Mutating a minibinder against a MoaD/ThiS family protein

The target is a MoaD/ThiS family protein from Bacteroidota.

Target sequence: MELTIKYFGMLAEVTKCGEEKLDCAAKTIEELLDFLFVKYPDLKGKEFKVAQGQEFVSLEAPLAETELVLLPPFSGG

Starting binder sequence: NMKIKIKKVRKILEKYKDVLKWMKSQMNGIERKELEYLIKNIKNESIIKTLIVMLKDFIEYLKEIGDKESIEKAKQLEKMVEEIEKQ

In silico complex, binder last:
Amino acid sequence: MELTIKYFGMLAEVTKCGEEKLDCAAKTIEELLDFLFVKYPDLKGKEFKVAQGQEFVSLEAPLAETELVLLPPFSGG
Amino acid sequence: NMKIKIKKVRKILEKYKDVLKWMKSQMNGIERKELEYLIKNIKNESIIKTLIVMLKDFIEYLKEIGDKESIEKAKQLEKMVEEIEKQ
């Protein structure tokens, strides 16, 4: 399944991109993140939320959309 | 259909421009540029959904701060999100 993943803030610096397309067999958010942590080891140490559609999702949630957004916590000005 | 939705979303963003300006003042430079990019580039459902998620995340951040001003702004942003989601 081809996924589009959008990265914001410091996450985009780790991945060297704001968006990428990925062909992945993961069935849950946790499996997807495990794959991403192998590809980008420095992501593992970052705090972020995962959004699917218009909602934040838990690690146990199934992959149900072709687009995901990773958002770091707001730091405040 | 999508063109109409985009126009309505842009009108909603203009209606709430003062709270959006306040939101930007609470962000660092990277966060502000990312929000500004999404607002200026409302051209498809993907960008609208991403904007909604960023707004929801900031609303939760404000609720975690929990002071009177943050809660008042969170309520205004929630109304904006509700209006966008109805389109």

Every structure and outcome here reflects a computed prediction of the interface rather than a laboratory measurement.

1. What does K56R, in helix 3 of the starting binder, do? Result: Predicted affinity decreases, and the starting design remains the current lead. Binder Lys56 forms a hydrogen bond to the backbone of target Gln54 and a salt bridge with target Glu55. Arginine keeps the positive charge but only grazes Gln54, which suggests that its broader tip fits poorly here.

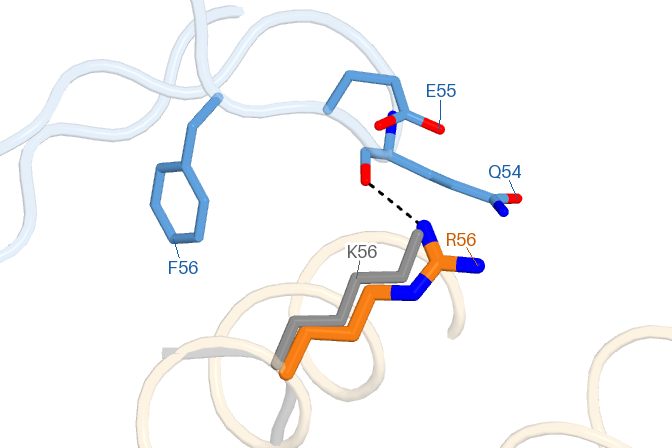
K56R beside target Gln54, Glu55 and Phe56, with the old side chain in gray, the new one in orange and target residues in blue. These views use one predicted model apiece and draw its polar contacts as dashes; only those that persist from model to model count as bonds in the text.

2. How does K3A, in helix 1, fare? Result: Predicted affinity is essentially unchanged, and the mutation is not kept. Neither lysine nor alanine makes a lasting contact with the target from this position.

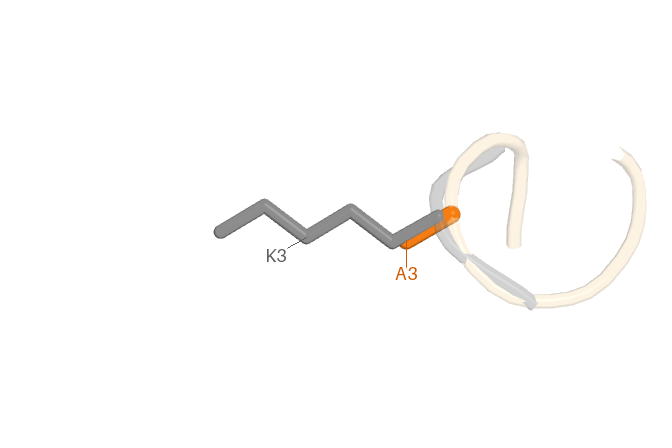
K3A, with no target residue near enough to be drawn.

3. What follows from M54A/E85R, in helices 3 and 4? Result: Predicted affinity decreases sharply, so the current lead stays. Binder Met54 rests against target Phe8, whereas alanine scarcely reaches Phe8, Leu71 or Phe74. Binder Arg85 keeps a hydrogen bond to target Gln54 and replaces a like-charge pairing with a salt bridge to Glu55. A poorly filled hydrophobic patch may outweigh the better charge match, though this variant does not separate the two.

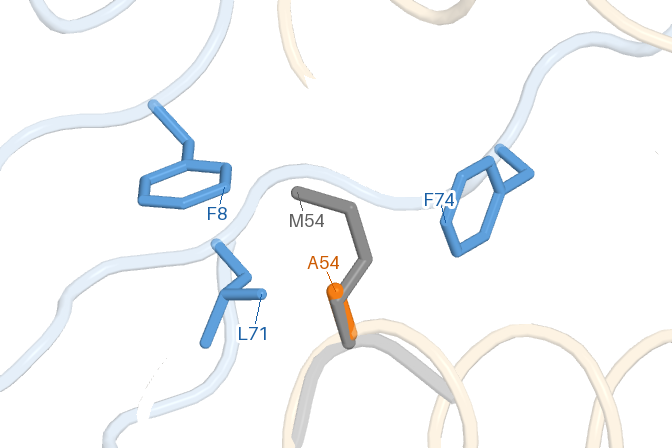
M54A with target Phe8, Leu71 and Phe74.

4. What about K49S/M54Y/E64K, all in helix 3? Result: Predicted affinity increases, and this variant becomes the current lead. Where methionine met target Phe8, binder Tyr54 also lies against Leu71 and Phe74. Binder Ser49 hydrogen-bonds to target Gln54, which the lysine only leaned on, and position 64 has no persistent contact before or after. An aromatic ring plausibly suits the hydrophobic patch, but the gain belongs to the three mutations together.

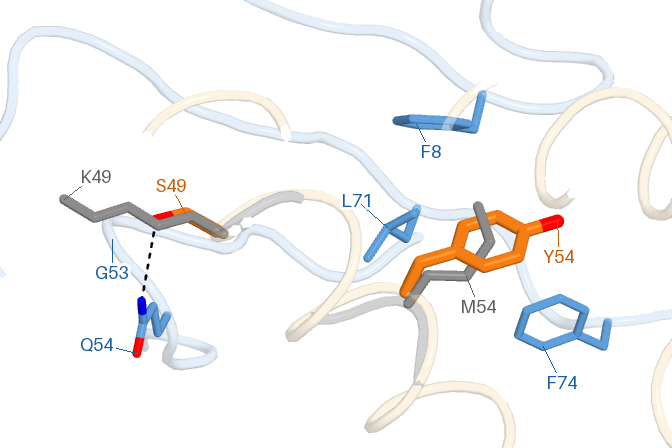
M54Y and K49S with target Phe8, Gly53, Gln54, Leu71 and Phe74.

5. Does I52M, exchanging one hydrophobic side chain for another in helix 3, matter? Result: Predicted affinity decreases, and the binder keeps Ile52. Both side chains sit against target Gln54, but with methionine the hydrogen bonds from binder Ser49 and Lys56 to that residue disappear, as does the backbone bond from binder Gln26 to target Gly77. The stiffer, branched isoleucine may hold the interface in better register.

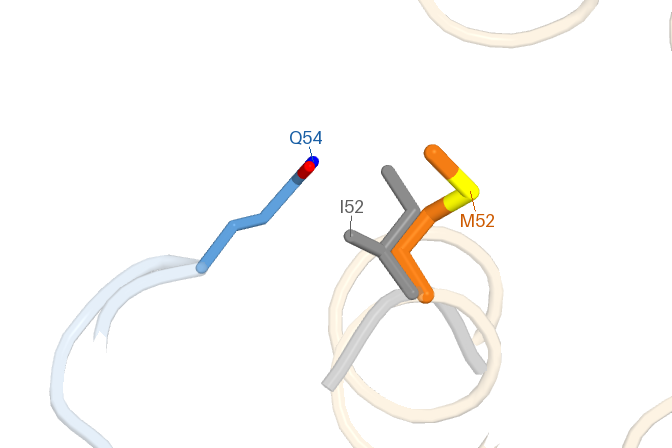
I52M next to target Gln54.

6. What happens with M27A/E85R, in the loop after helix 1 and in helix 4? Result: An increase in predicted affinity makes this the current lead. Binder Ala27 gives up methionine's contact with target Phe74 and just brushes Gly76 and Gly77, while binder Tyr61 gains contact with target Ser75. Binder Glu85 sat near the negative target Glu55; arginine forms a salt bridge with it and a hydrogen bond to Gln54. Relief of repulsion may help, as may a less bulky loop, but neither is tested alone.

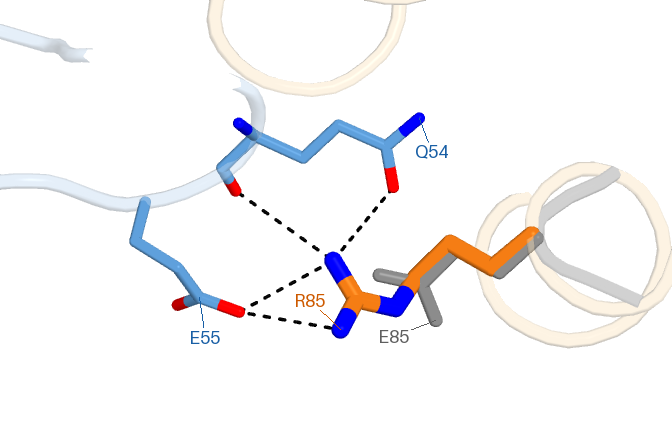
E85R with target Gln54 and Glu55.

7. How does the binder respond to N28Q/E34W/F58Y, spanning the loop and helices 2 and 3? Result: Predicted affinity decreases greatly, and the variant is dropped. In the current lead, binder Asn28 hydrogen-bonds to target Ser75, binder Glu34 engages target Phe8 and the Gly9 backbone, and binder Phe58 meets target Phe74. All three replacements are larger, but the variant cannot be placed reliably on the target, so there are no new contacts to explain the loss.

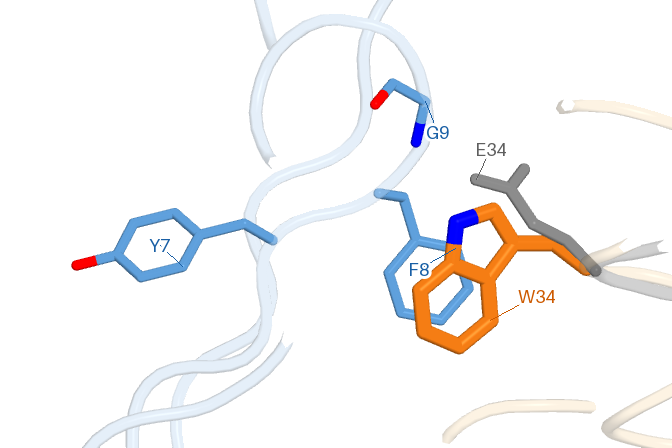
E34W with target Tyr7, Phe8 and Gly9.

8. And E34V/I52H/Y61W, in helices 2 and 3? Result: There is a large decrease in predicted affinity, and the current lead stands. Binder Val34 still touches target Phe8 but has no polar group to bond with the Gly9 backbone. Binder His52 hardly meets target Gln54, and binder Trp61 keeps target Phe74 while trading Ser75 for Gly76. Binder Ser49 and Thr50 also lose hydrogen bonds. New packing elsewhere apparently fails to compensate, though no single mutation can be blamed.

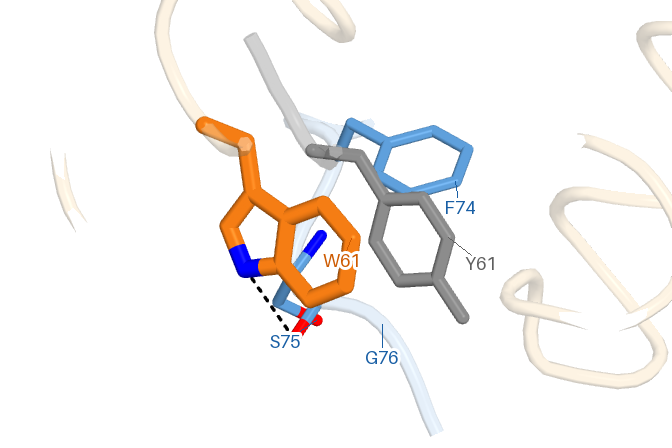
Y61W with target Phe74, Ser75 and Gly76.

9. What comes of D57G, which removes a side chain from helix 3? Result: Predicted affinity increases, and the mutation joins the current lead. Binder Asp57 had a salt bridge with target Lys49 and lay against Leu71 and Phe74; glycine makes only faint contact. However, binder Glu60 now reaches target Phe56, binder Asn28 meets target Gly76, and binder Tyr61 hydrogen-bonds to the target Ser75 backbone. Although glycine usually destabilizes helices, removing a carboxylate from this largely hydrophobic surface may let its neighbors settle better.

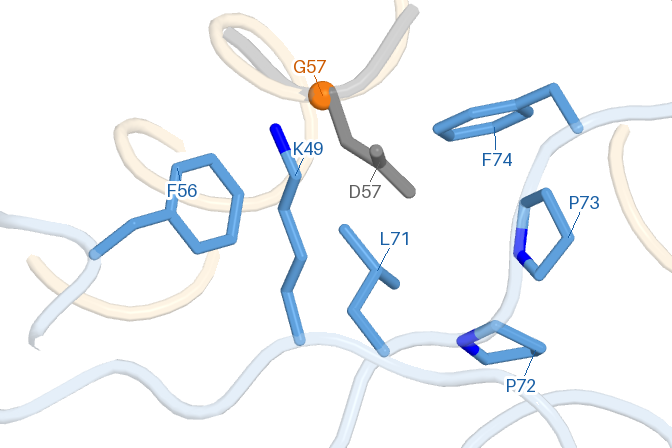
D57G with target Lys49, Phe56 and Leu71 through Phe74.

10. Where does V53M/G57Q/R85A, in helices 3 and 4, take the design? Result: Predicted affinity holds about level, and the variant is not adopted. Binder Met53 trades target Val69 for Glu55, and binder Gln57 lies on target Phe56, Leu71 and Phe74 while bonding to the Leu71 and Pro72 backbone. Binder Asn28 and Ser49 lose hydrogen bonds, so gains and losses may cancel. By now binder Arg85 only skims target Gln54, as does alanine.

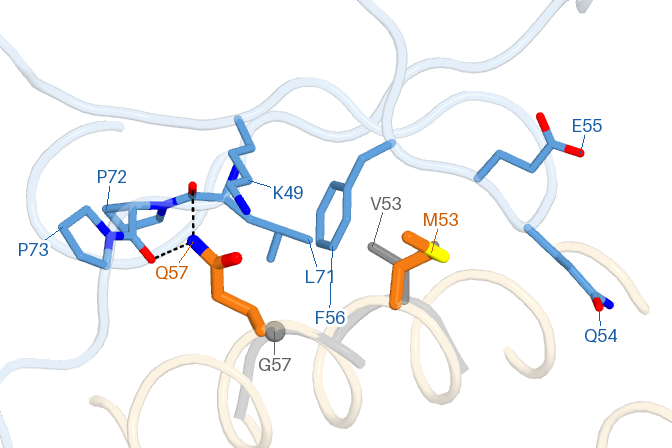
V53M and G57Q with target residues including Glu55, Phe56, Leu71 and Pro72.

11. What is the effect of Q26L, at the end of helix 1? Result: Predicted affinity barely moves, and the binder retains Gln26. Its hydrogen bond to target Gly77 runs between the two backbones, so leucine can make it too.

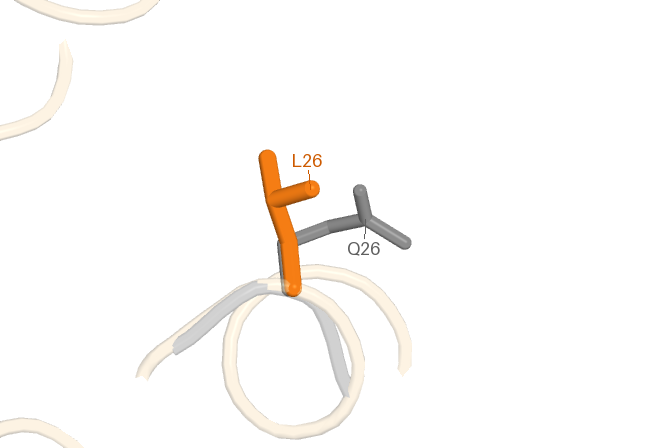
Q26L, with no target residue close enough to show.

12. How do Y54N/F58L, replacing two aromatic rings in helix 3, play out? Result: Predicted affinity decreases, and neither mutation is kept. Binder Leu58 still meets target Phe74, but the short, polar Asn54 makes only glancing contact with target Phe8, Leu71 and Phe74. Lost coverage of this patch is the likelier cause, in keeping with the alanine in variant 3.

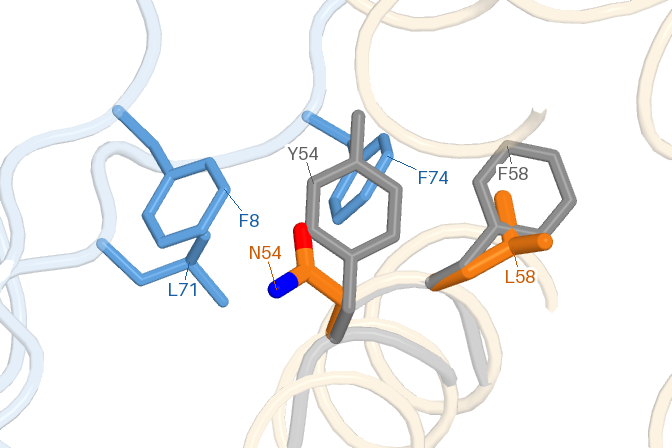
Y54N and F58L with target Phe8, Leu71 and Phe74.

13. What do E45I/S49N/K56A do along helix 3? Result: The current lead stays, as predicted affinity is much the same. Binder position 45 goes from marginal contact to nothing steady. Binder Asn49 preserves the hydrogen bond to target Gln54 and adds packing there and on Gly53. Binder Ala56 loses lysine's bonds to target Gln54 and Glu55, but binder Arg85 picks up the Gln54 backbone, perhaps compensating.

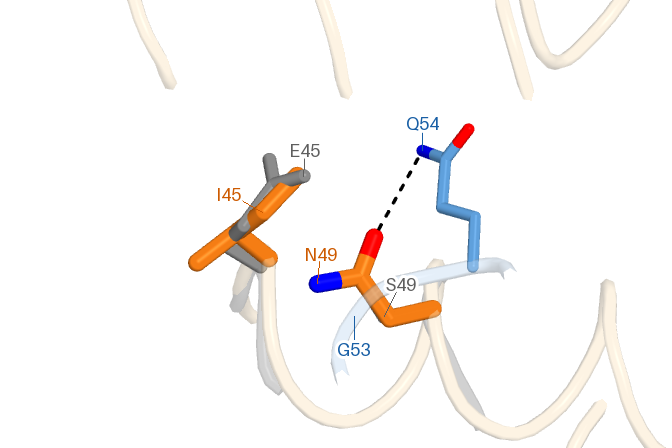
S49N and E45I with target Gly53 and Gln54.

14. And Q26K/S49K/K56L, in helices 1 and 3? Result: No clear change in predicted affinity appears, and the variant is set aside. Binder Lys26 keeps the backbone bond to target Gly77. Binder Lys49 rests on target Gly53 instead of bonding to Gln54, and binder Leu56 forfeits lysine's polar contacts. Binder Arg85 again takes up the target Gln54 backbone, suggesting that this polar region allows several arrangements.

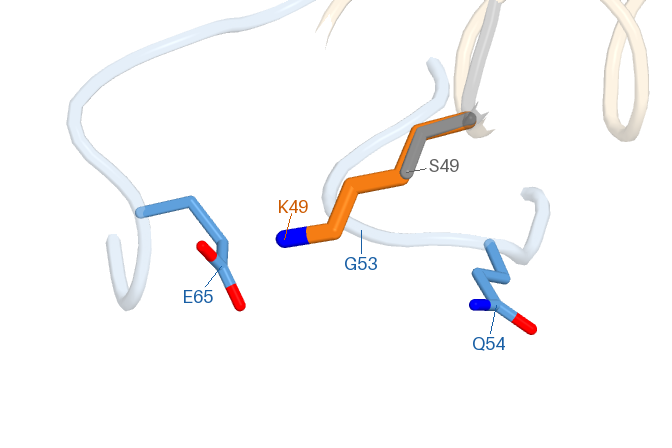
S49K with target Gly53, Gln54 and Glu65.

15. What does K56F do on its own in helix 3? Result: Predicted affinity stays about the same, and the binder keeps Lys56. The new ring only brushes target Gln54 and Phe56, and lysine's hydrogen bond and salt bridge go unreplaced. They therefore seem dispensable in the current lead, so their loss alone may not explain variant 1, which was made in the starting design.

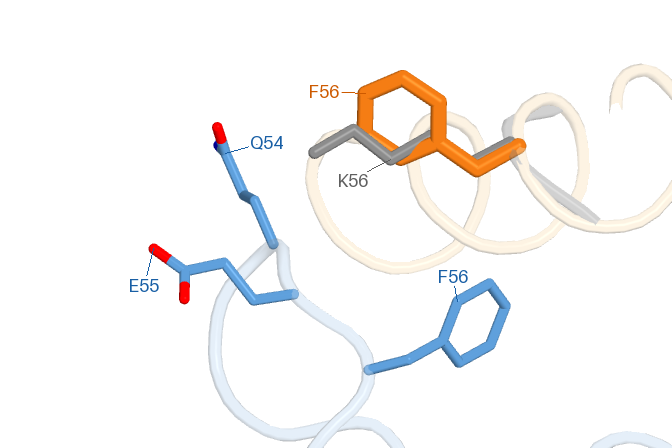
K56F on the binder, with target Gln54, Glu55 and Phe56.

16. How does E31M/S46D/I52V, in helices 2 and 3, compare? Result: Predicted affinity decreases steeply, and the variant is discarded. Binder Met31 still touches target Phe74 but loses glutamate's hydrogen bonds to the Ser75 and Gly76 backbone. Binder Ser46 bonded to target Lys6 and Glu67, whereas aspartate puts a negative charge beside Glu67. Binder Val52 stays against target Gln54, but binder Gln26 and Asn28 lose their bonds to the target's C-terminal tail. A loosened tail and charge repulsion could both contribute.

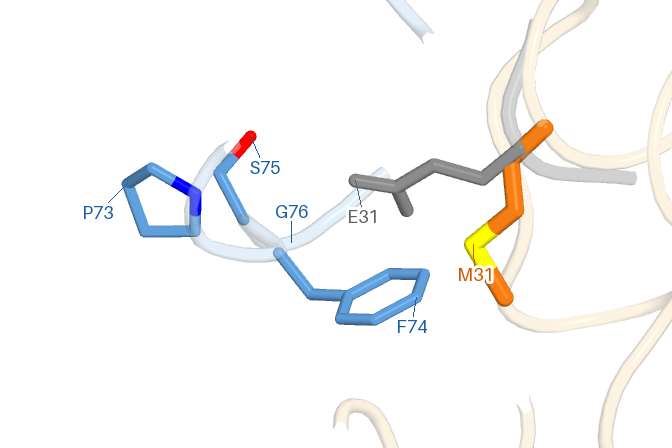
E31M with target Pro73 through Gly76.

17. What happens when helix 3 carries S46W/I47Q/G57W? Result: Predicted affinity decreases by a wide margin, leaving the current lead in place. Binder Trp46 spreads over target Thr4, Lys6, Glu19 and Glu67 without serine's hydrogen bonds, and binder Gln47 loses a faint contact with target Lys6. Binder Trp57 covers target Lys49, Phe56 and Pro72 through Phe74, bonding to the Pro72 backbone. Binder Ser49 and Thr50 lose their hydrogen bonds, so the bulky rings may gain surface at the cost of displacing the helix.

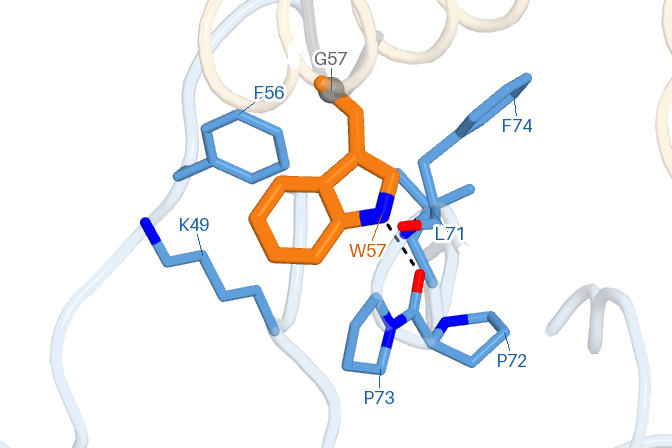
G57W with target Lys49, Phe56 and Leu71 through Phe74.

18. What about E34P/K56S/E60D, in helices 2 and 3? Result: The variant shows a decrease in predicted affinity and is not kept. Binder Pro34 touches target Phe8 but loses the Gly9 backbone bond, and binder Leu38 leaves Phe8. Binder Ser56 lacks lysine's polar contacts, while the shorter Asp60 keeps the salt bridge to target Lys49 but no longer reaches target Phe56. Since binder position 56 tolerates several replacements in this lead, proline disturbing helix 2 and the shorter acid are likelier causes.

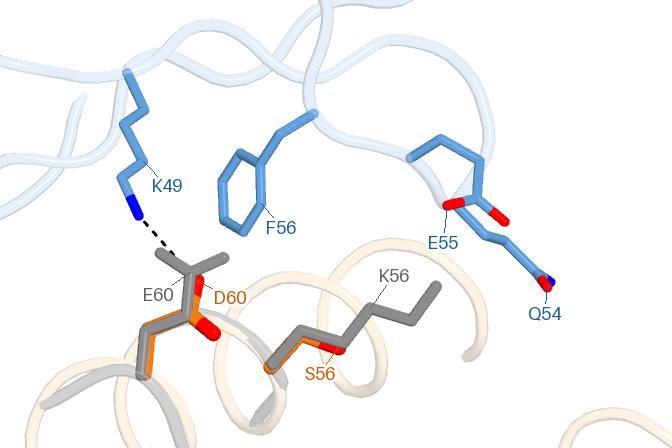
E60D and K56S with target Lys49, Gln54, Glu55 and Phe56.

The best design overall is variant 9, which carries M27A/K49S/M54Y/D57G/E64K/E85R. Its predicted affinity is far higher than that of the start, and its interface is modelled with confidence.

Final binder sequence: NMKIKIKKVRKILEKYKDVLKWMKSQANGIERKELEYLIKNIKNESIISTLIVYLKGFIEYLKKIGDKESIEKAKQLEKMVEEIRKQ

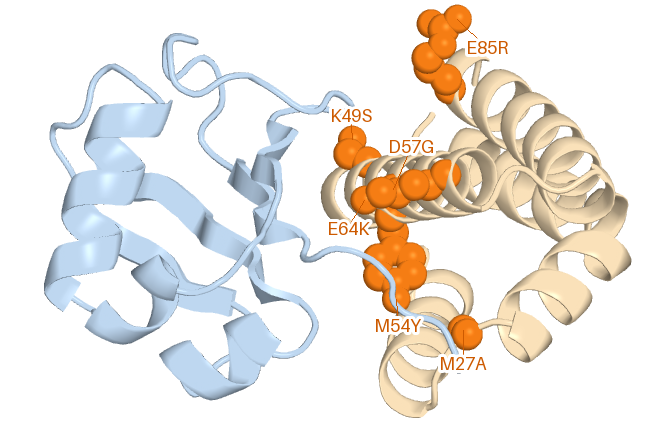
The whole final complex, with the target in pale blue, the binder in pale orange and side chains that differ from the start as orange spheres.

What, then, does this target want from a binder? The predictions favor hydrophobic cover for target Phe8, Leu71 and Phe74. A large aromatic residue at binder position 54 spans the patch, supported by binder Leu38, Phe58 and Tyr61, while variants with alanine or asparagine at 54 fare worse. Nearby, binder Val53 sits on target Ala51, Gln54, Phe56 and Val69, and isoleucine is preferred to methionine at binder position 52. At binder position 57, glycine is favored over aspartate, and neutral glutamine is tolerated in combination.

Around this core, the predictions favor polar side chains that keep specific hydrogen bonds: binder Glu31 to the backbone of the target's tail, binder Glu34 to target Gly9, binder Ser46 to target Lys6 and Glu67, and binder Thr50 to target Lys6. Binder Glu60 has both the charge for target Lys49 and the reach for Phe56. This evidence comes from combined mutations, so each position's share is uncertain. Binder positions 3 and 26 are forgiving, as are 49, 56 and 85 in the final design.

The predictions argue against variants that put an acid beside target Glu67, proline or a hydrophobic residue at binder position 34, or tryptophans at binder positions 46 and 57. They favor filling the hydrophobic patch while leaving the surrounding hydrogen bonds intact.